Side-chain swaps in a minibinder against a fungal dehydrogenase/reductase

The target was a putative short-chain dehydrogenase/reductase from Rhizoctonia solani AG-3.

Target sequence: MSVSYAITGANRGIVLRHEKFEFVNQLSANPNNIIFAFARNPGAATRLHDLRTQRKNIHIVKLDIRYLQELADAVKYVGSVTGDKLDWLINNAGYIEPSRFFVSPAEYPIEYLAKDMEITFETNVIGVSQTINCFLPLLRAGNHKRVICLSSGLGDEEFTKMCGFAPHTPYSISKYALNLAVLKYALALKEEGFIFLAISPGVVNTFEGPQRT

Starting binder sequence: DDDDANYYEIVVYFGSDGNSARAVVRNGSKVVLTAWAERFRDDDKRYARIRIYDGDDVVEDVILELDDNQPYDFHLLIILLALTVLELIEYLR

In silico complex, binder last:
Amino acid sequence: MSVSYAITGANRGIVLRHEKFEFVNQLSANPNNIIFAFARNPGAATRLHDLRTQRKNIHIVKLDIRYLQELADAVKYVGSVTGDKLDWLINNAGYIEPSRFFVSPAEYPIEYLAKDMEITFETNVIGVSQTINCFLPLLRAGNHKRVICLSSGLGDEEFTKMCGFAPHTPYSISKYALNLAVLKYALALKEEGFIFLAISPGVVNTFEGPQRT
Amino acid sequence: DDDDANYYEIVVYFGSDGNSARAVVRNGSKVVLTAWAERFRDDDKRYARIRIYDGDDVVEDVILELDDNQPYDFHLLIILLALTVLELIEYLR
Repeated sequence: MSVSYAITGANRGIVLRHEKFEFVNQLSANPNNIIFAFARNPGAATRLHDLRTQRKNIHIVKLDIRYLQELADAVKYVGSVTGDKLDWLINNAGYIEPSRFFVSPAEYPIEYLAKDMEITFETNVIGVSQTINCFLPLLRAGNHKRVICLSSGLGDEEFTKMCGFAPHTPYSISKYALNLAVLKYALALKEEGFIFLAISPGVVNTFEGPQRT
Repeated sequence: DDDDANYYEIVVYFGSDGNSARAVVRNGSKVVLTAWAERFRDDDKRYARIRIYDGDDVVEDVILELDDNQPYDFHLLIILLALTVLELIEYLR
């Protein structure tokens, strides 16, 4: 039985954009999977297009999750391919302001602070929330009801205290808010068989040793 | 806790050497799985190993060959970890 995956942010949006290709690469290796790779600029997604020449189970679709019309079009397209079903939604799209990512909040240029916070929140919280709601009818009709949201350890309060690191404030706040949003979706959909997973990659930490057995 | 029954978090910690990661899978305040991942080379090929633990028991141990054209990439480890863990969470339900 085929399993369908919708993956947002299949190209640029985070500094290490090559990782987004790898979601599609790993999942599409099974020909029974159907992969919808959403990208803000699909014409620039040359690695995805090269992969699609080899694998017929990949659909590359334009989507900027900030825009409800593009979400509606994406949902309609997925439904036309799958018969109005979706099994997995992977919310990988995200925004980091690259110019001021390392600026301390106390040193933040005032003329950029509000806008940087607004733009970051618009993708990381509003856009992800809109994506979940727009795809929800398809997910309800699907067989798996699995939603993954890429968050960050920078949005975790305990890690922030432990690391003592103040930069990344617009991003960190947006990911903190995202974590709460995902929990609220999980609670709201608990009785429908949904599972939500928040993944918080990538803070530096201390290991006891170089290897664990 | 019933409130957290369908909500899971994976928190990933990267080693300072850039070649290892550890993960904790939580359901509310409860740790339900831990994982260890590392990258290594053998015969000029690059590999990732992911081990997943239920307490002290290894419940998954996989080795994956990495694409030679990929740069160093923590997100690959995270993706593989997330997919592996979600399969095990579904099994444990």

All structures and binding effects here were computed rather than measured, and may be mistaken.

1. The binder swaps D4E, A21I and R93E were together predicted to be neutral. Binder R93 had sat near the like charge of target R146, and glutamate turned that encounter into a salt bridge. E4 settled against target L183, while position 21 stayed off the interface. The better charge pairing brought no evident net gain, and the starting design remained the parent.

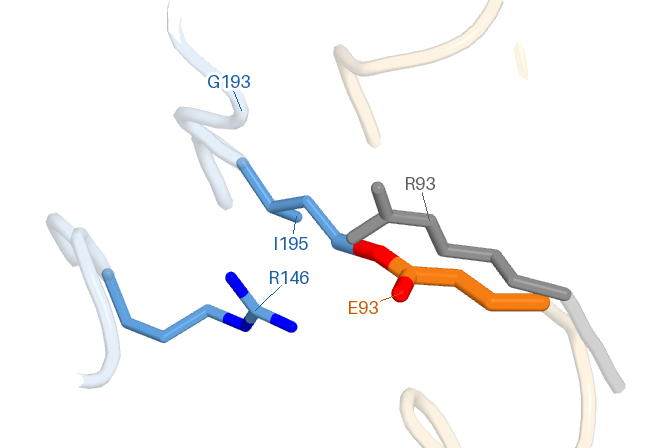
R93E near target R146 and I195, with the old side chain gray, the new one orange and target residues blue. The close-ups each come from a single predicted structure, whose polar contacts are dashed; the text follows the consensus of the predictions, so the two can differ.

2. V11Y, L76M and E90V were predicted to leave stability about unchanged, and were not kept. The tyrosine reached target D156 with a hydrogen bond, and M76 lay against target E22 as leucine had. V90 still touched target R146 but could not form a salt bridge, so gains and losses may have cancelled.

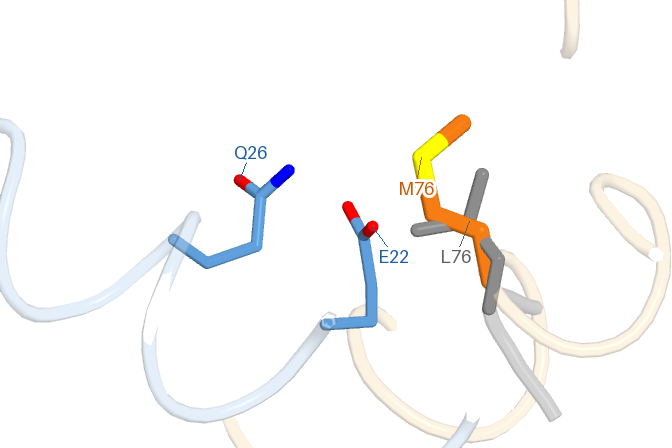
L76M beside target E22 and Q26.

3. The single swap H75S was predicted to stabilize the complex, and gave a new parent. Histidine, in the binder's helix, had merely rested against target E19. Serine hydrogen-bonded to that residue's backbone and also touched target E22. A short hydroxyl side chain probably suited a site so close to the target's main chain.

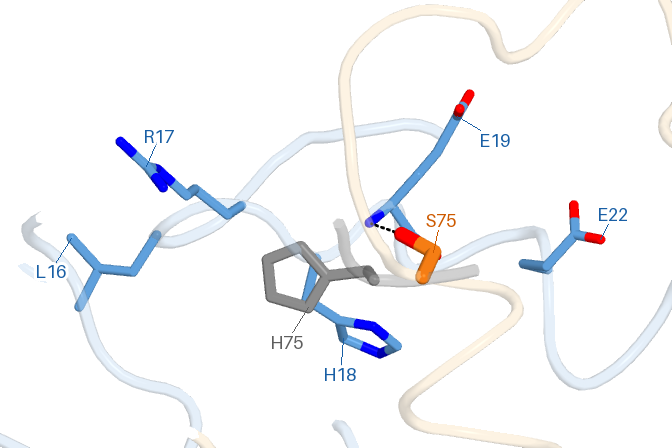
H75S with target R17, H18, E19 and E22.

4. I10M, L64K and L86M were predicted to be beneficial and were carried forward. In the binder's first strand, M10 kept the backbone hydrogen bonds to target A198 and S200, while its side chain met I199 instead of L197. K64 gained a hydrogen bond to target Q26. The flexible M86 retained the hydrophobic patch around target W88 and extended to R146. Any of the three could have supplied the gain.

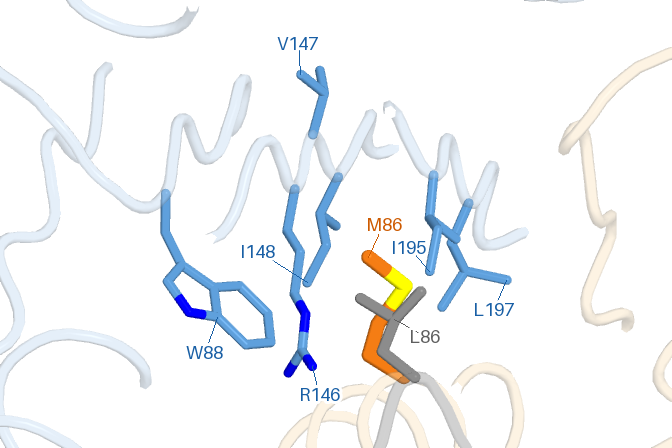
L86M among target W88, R146, I148, I195 and L197.

5. Y7F alone had a neutral predicted effect, leaving the parent in place. Removing the hydroxyl from this first-strand residue cost a hydrogen bond to the backbone of target N179. The ring still covered target V182, L183 and A198 and now met F196 as well, suggesting that the hydroxyl was dispensable.

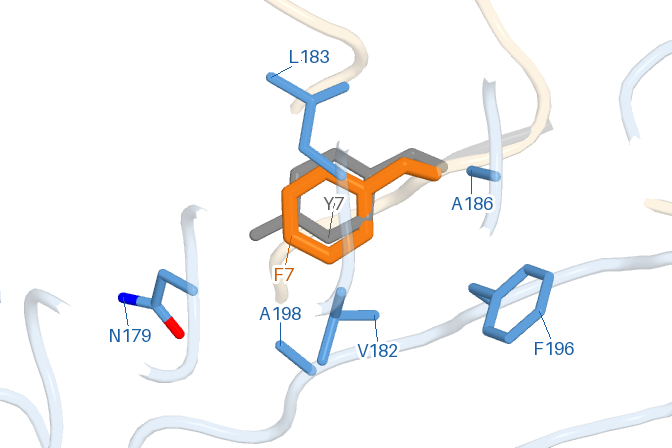
Y7F with target N179, V182, L183, F196 and A198.

6. Together, Q70S and I79V were predicted to stabilize the complex, and both entered the parent. Binder loop residue Q70 had only grazed the target, whereas serine hydrogen-bonded to target E22, N25 and Q26. The smaller V79 lost target H18 but held E22, F23 and Q26. Binder A82 and L83 also reached target F23, and binder D67 paired with target R55. Shorter side chains may have let the surfaces fit more closely, though neither swap was tested alone.

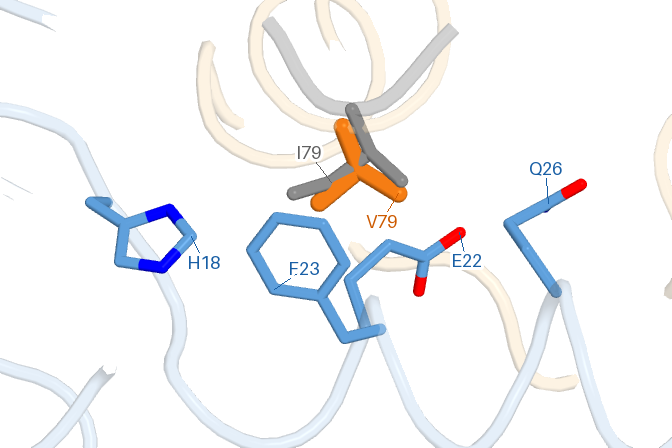
I79V amid target H18, E22, F23 and Q26.

7. E90F was predicted to be neutral and was set aside. Near the end of the binder's helix, phenylalanine gave up the salt bridge to target R146 but lay against both that residue and I195. Nonpolar contact apparently served about as well as the ion pair.

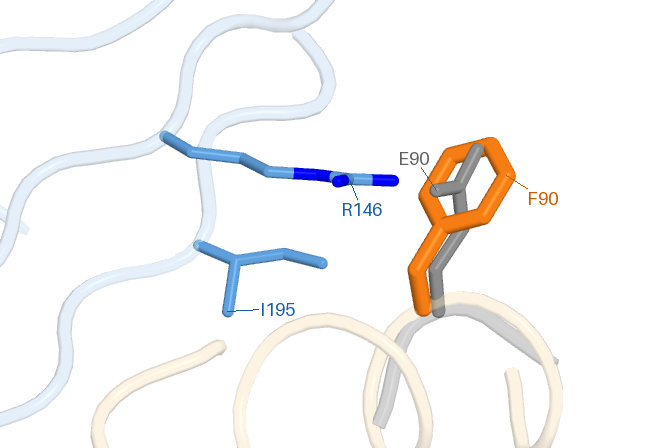
E90F beside target R146 and I195.

8. The step combining Y7F, D67N and N69Y was predicted neither to stabilize nor to destabilize the complex, so the parent stood. Y69 spread over target F21, L51 and Q54 and made hydrogen bonds to R47 and Q54. Perhaps offsetting this, N67 lost the aspartate's links to target N25 and R55, and F7 again lacked the bond to target N179.

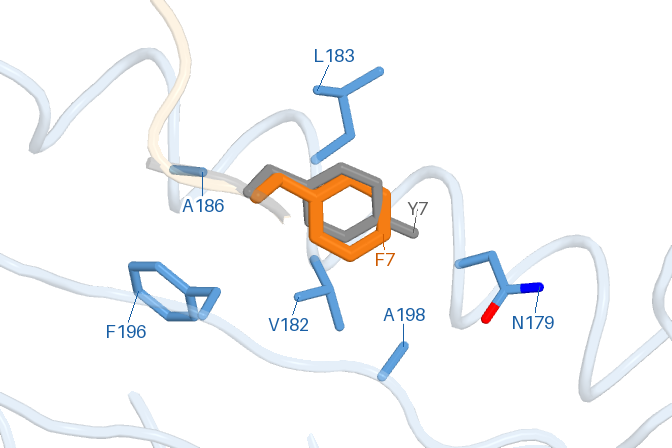
Y7F shown with target N179, V182, L183, A186 and F196.

9. For G15V, A21D and N69H the prediction was neutral, and none was retained. The old residues had only brushed the target; V15 did likewise, and D21 and H69 found no lasting partner. Binder F14 gained backbone hydrogen bonds to target G202 and V204 while binder S16 lost its bond to target F207, a rearrangement with no apparent net benefit.

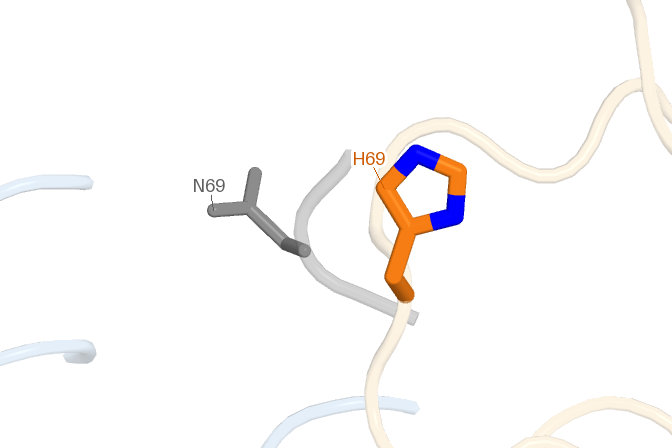
N69H, with the old binder laid onto the new pose and no target residue near enough to draw.

10. R93I was predicted to be neutral, and the parent kept its arginine. Either side chain at the binder's C terminus leaned on target I195, which suggested that this contact needed only a stretch of hydrocarbon.

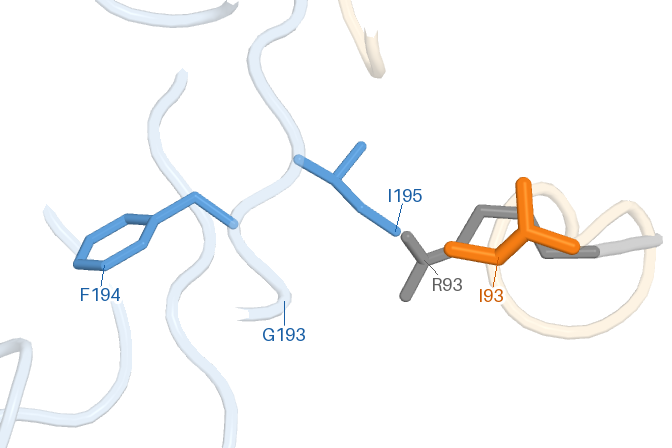
R93I next to target G193, F194 and I195.

11. Y8T, D67E and I78Y were predicted to destabilize the complex and were discarded. T8 preserved the strand's backbone pairing but lost the ring's contact with target I195. E67 kept the salt bridge to target R55 without the hydrogen bond to N25. Y78 exchanged target H18 for L150, and nearby binder S75 lost its packing against target H18 and E19. The bulkier residue may have unsettled the helix, but the swaps' effects could not be separated.

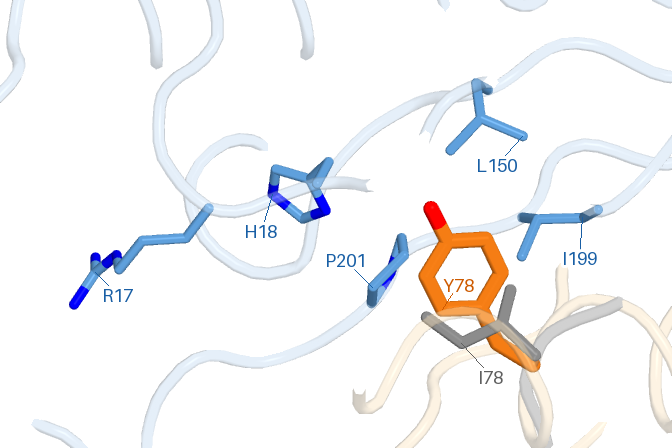
I78Y among target H18, L150, I199 and P201.

12. S16K, R22V and D67N had a neutral predicted outcome, and the parent was unchanged. In a binder loop, K16 formed a salt bridge with target E208, while strand residue V22 touched target F207 as arginine had. N67 let go of target N25 and R55, and binder S70 lost hydrogen bonds to target E22 and N25. A gain in one loop may have balanced losses in the other.

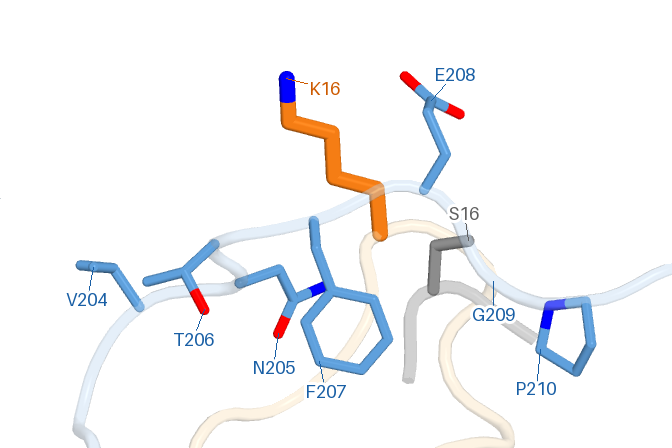
S16K alongside target N205, F207 and E208.

13. A5T, Y72N and L76I were predicted to be beneficial, and this design became the parent. The branched I76 added target Q26 to the existing contact with E22. T5 stayed on target L187, and its binder neighbours D4 and N6 gained hydrogen bonds to target K190 and A186, respectively. Position 72 had no stable contact before or after. Better seating of the N-terminal loop or the helix could have explained the gain.

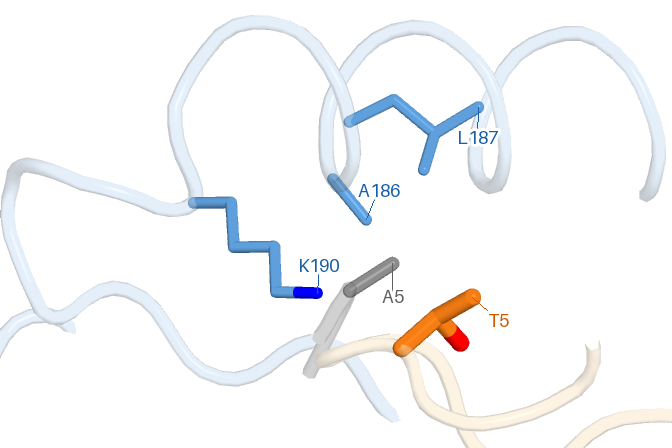
A5T near target A186, L187 and K190.

14. The combination of Y13W, V79E and E90D was predicted to be deleterious and was dropped. Binder Y13 had nestled among target F159, M162, T206 and F207, a site that tryptophan scarcely engaged. E79 placed a carboxylate against the target's acidic E22 and nonpolar F23, while D90 preserved the salt bridge to target R146. Lost ring packing and a misplaced charge were both plausible causes.

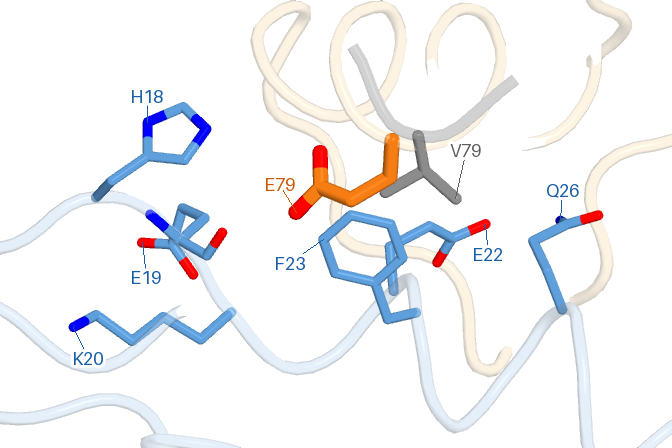
V79E with target E19, E22, F23 and Q26.

15. On its own, F74R was predicted to be neutral and was not adopted. The phenylalanine, at the start of the binder's helix, had lain against target R17, whereas arginine made no persistent contact. That ring therefore seemed to contribute little.

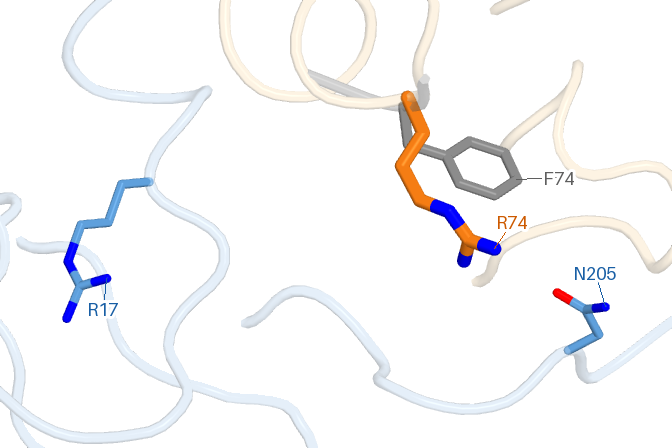
F74R near target R17 and N205.

16. Y7M with E87W was predicted to destabilize the complex severely, so the parent was retained. M7 still touched target V182 and L183 but lost A198 and the hydrogen bond to N179, and W87 found no steady partner. The binder shifted, and its Y13 left target F159, M162 and T206. Since phenylalanine had been tolerated at position 7, loss of the ring was a likelier cause than loss of the hydroxyl, although a role for W87 could not be excluded.

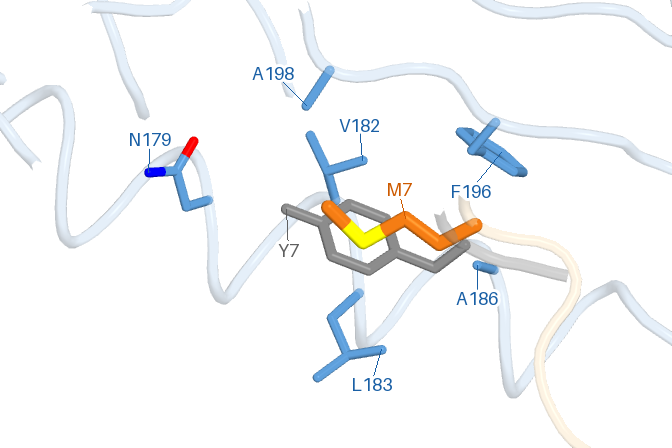
Y7M among target N179, V182, L183 and A198.

17. D73A, L83A and E90Q were predicted to be deleterious and were not carried forward. A73 removed a like-charge encounter with target E19, but A83 was too short to reach target F23 and L27, and Q90 hardly met target R146. Earlier steps had given up the salt bridge at position 90 without net cost, so the lost leucine packing was the more likely explanation.

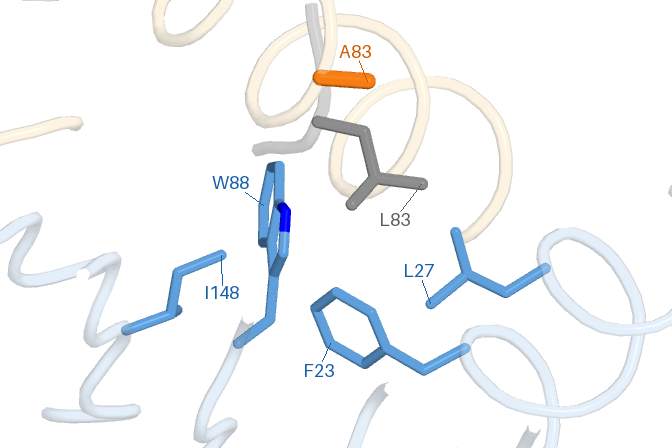
L83A with target F23, L27, W88 and I148.

The best design overall came from step 13 and carried A5T, I10M, L64K, Q70S, Y72N, H75S, L76I, I79V and L86M. Together these swaps were predicted to stabilize the complex greatly relative to the start, and the interface was modelled with confidence.

Final binder sequence: DDDDTNYYEMVVYFGSDGNSARAVVRNGSKVVLTAWAERFRDDDKRYARIRIYDGDDVVEDVIKELDDNSPNDFSILIVLLALTVMELIEYLR

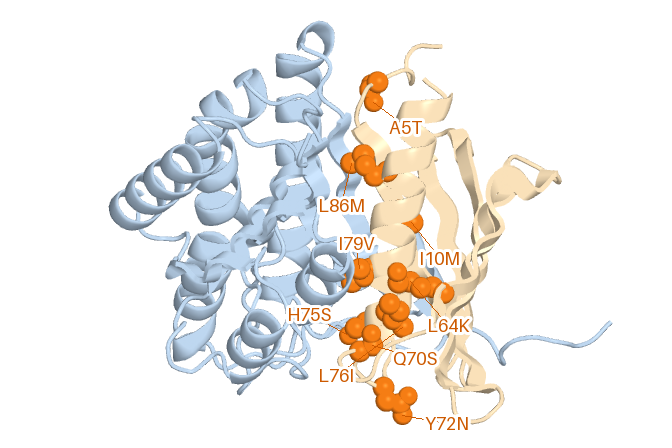
The whole final complex, with the target pale blue, the binder pale orange and side chains that differ from the start as orange spheres.

The predictions favored a binder that paired its first strand with the target backbone from F196 to G202 and laid a helix alongside. On that strand, they favored tyrosine or phenylalanine at position 7, against target V182, L183 and A198. The tyrosines at binder positions 8 and 13 also seemed worth keeping, though each was replaced only along with other swaps.

On the binder's helix, the favored pattern was compact aliphatic residues at 76, 78 and 79, leucine at 83 against target F23 and L27, and methionine at 86 by target W88. Serine at binder position 75, bonded to the backbone of target E19, was the only swap predicted to be beneficial in isolation. Serine at 70, which arrived with V79, offered similar short polar contacts to target E22, N25 and Q26.

Binder positions 69, 74, 90 and 93 tolerated quite different side chains, and steps that added salt bridges at positions 16 and 93 brought no predicted gain. The changes to avoid, each inferred from a combined step, were removing the ring at 7 or 8, enlarging 13 or 78, placing an acid at 79 and shortening the leucine at 83.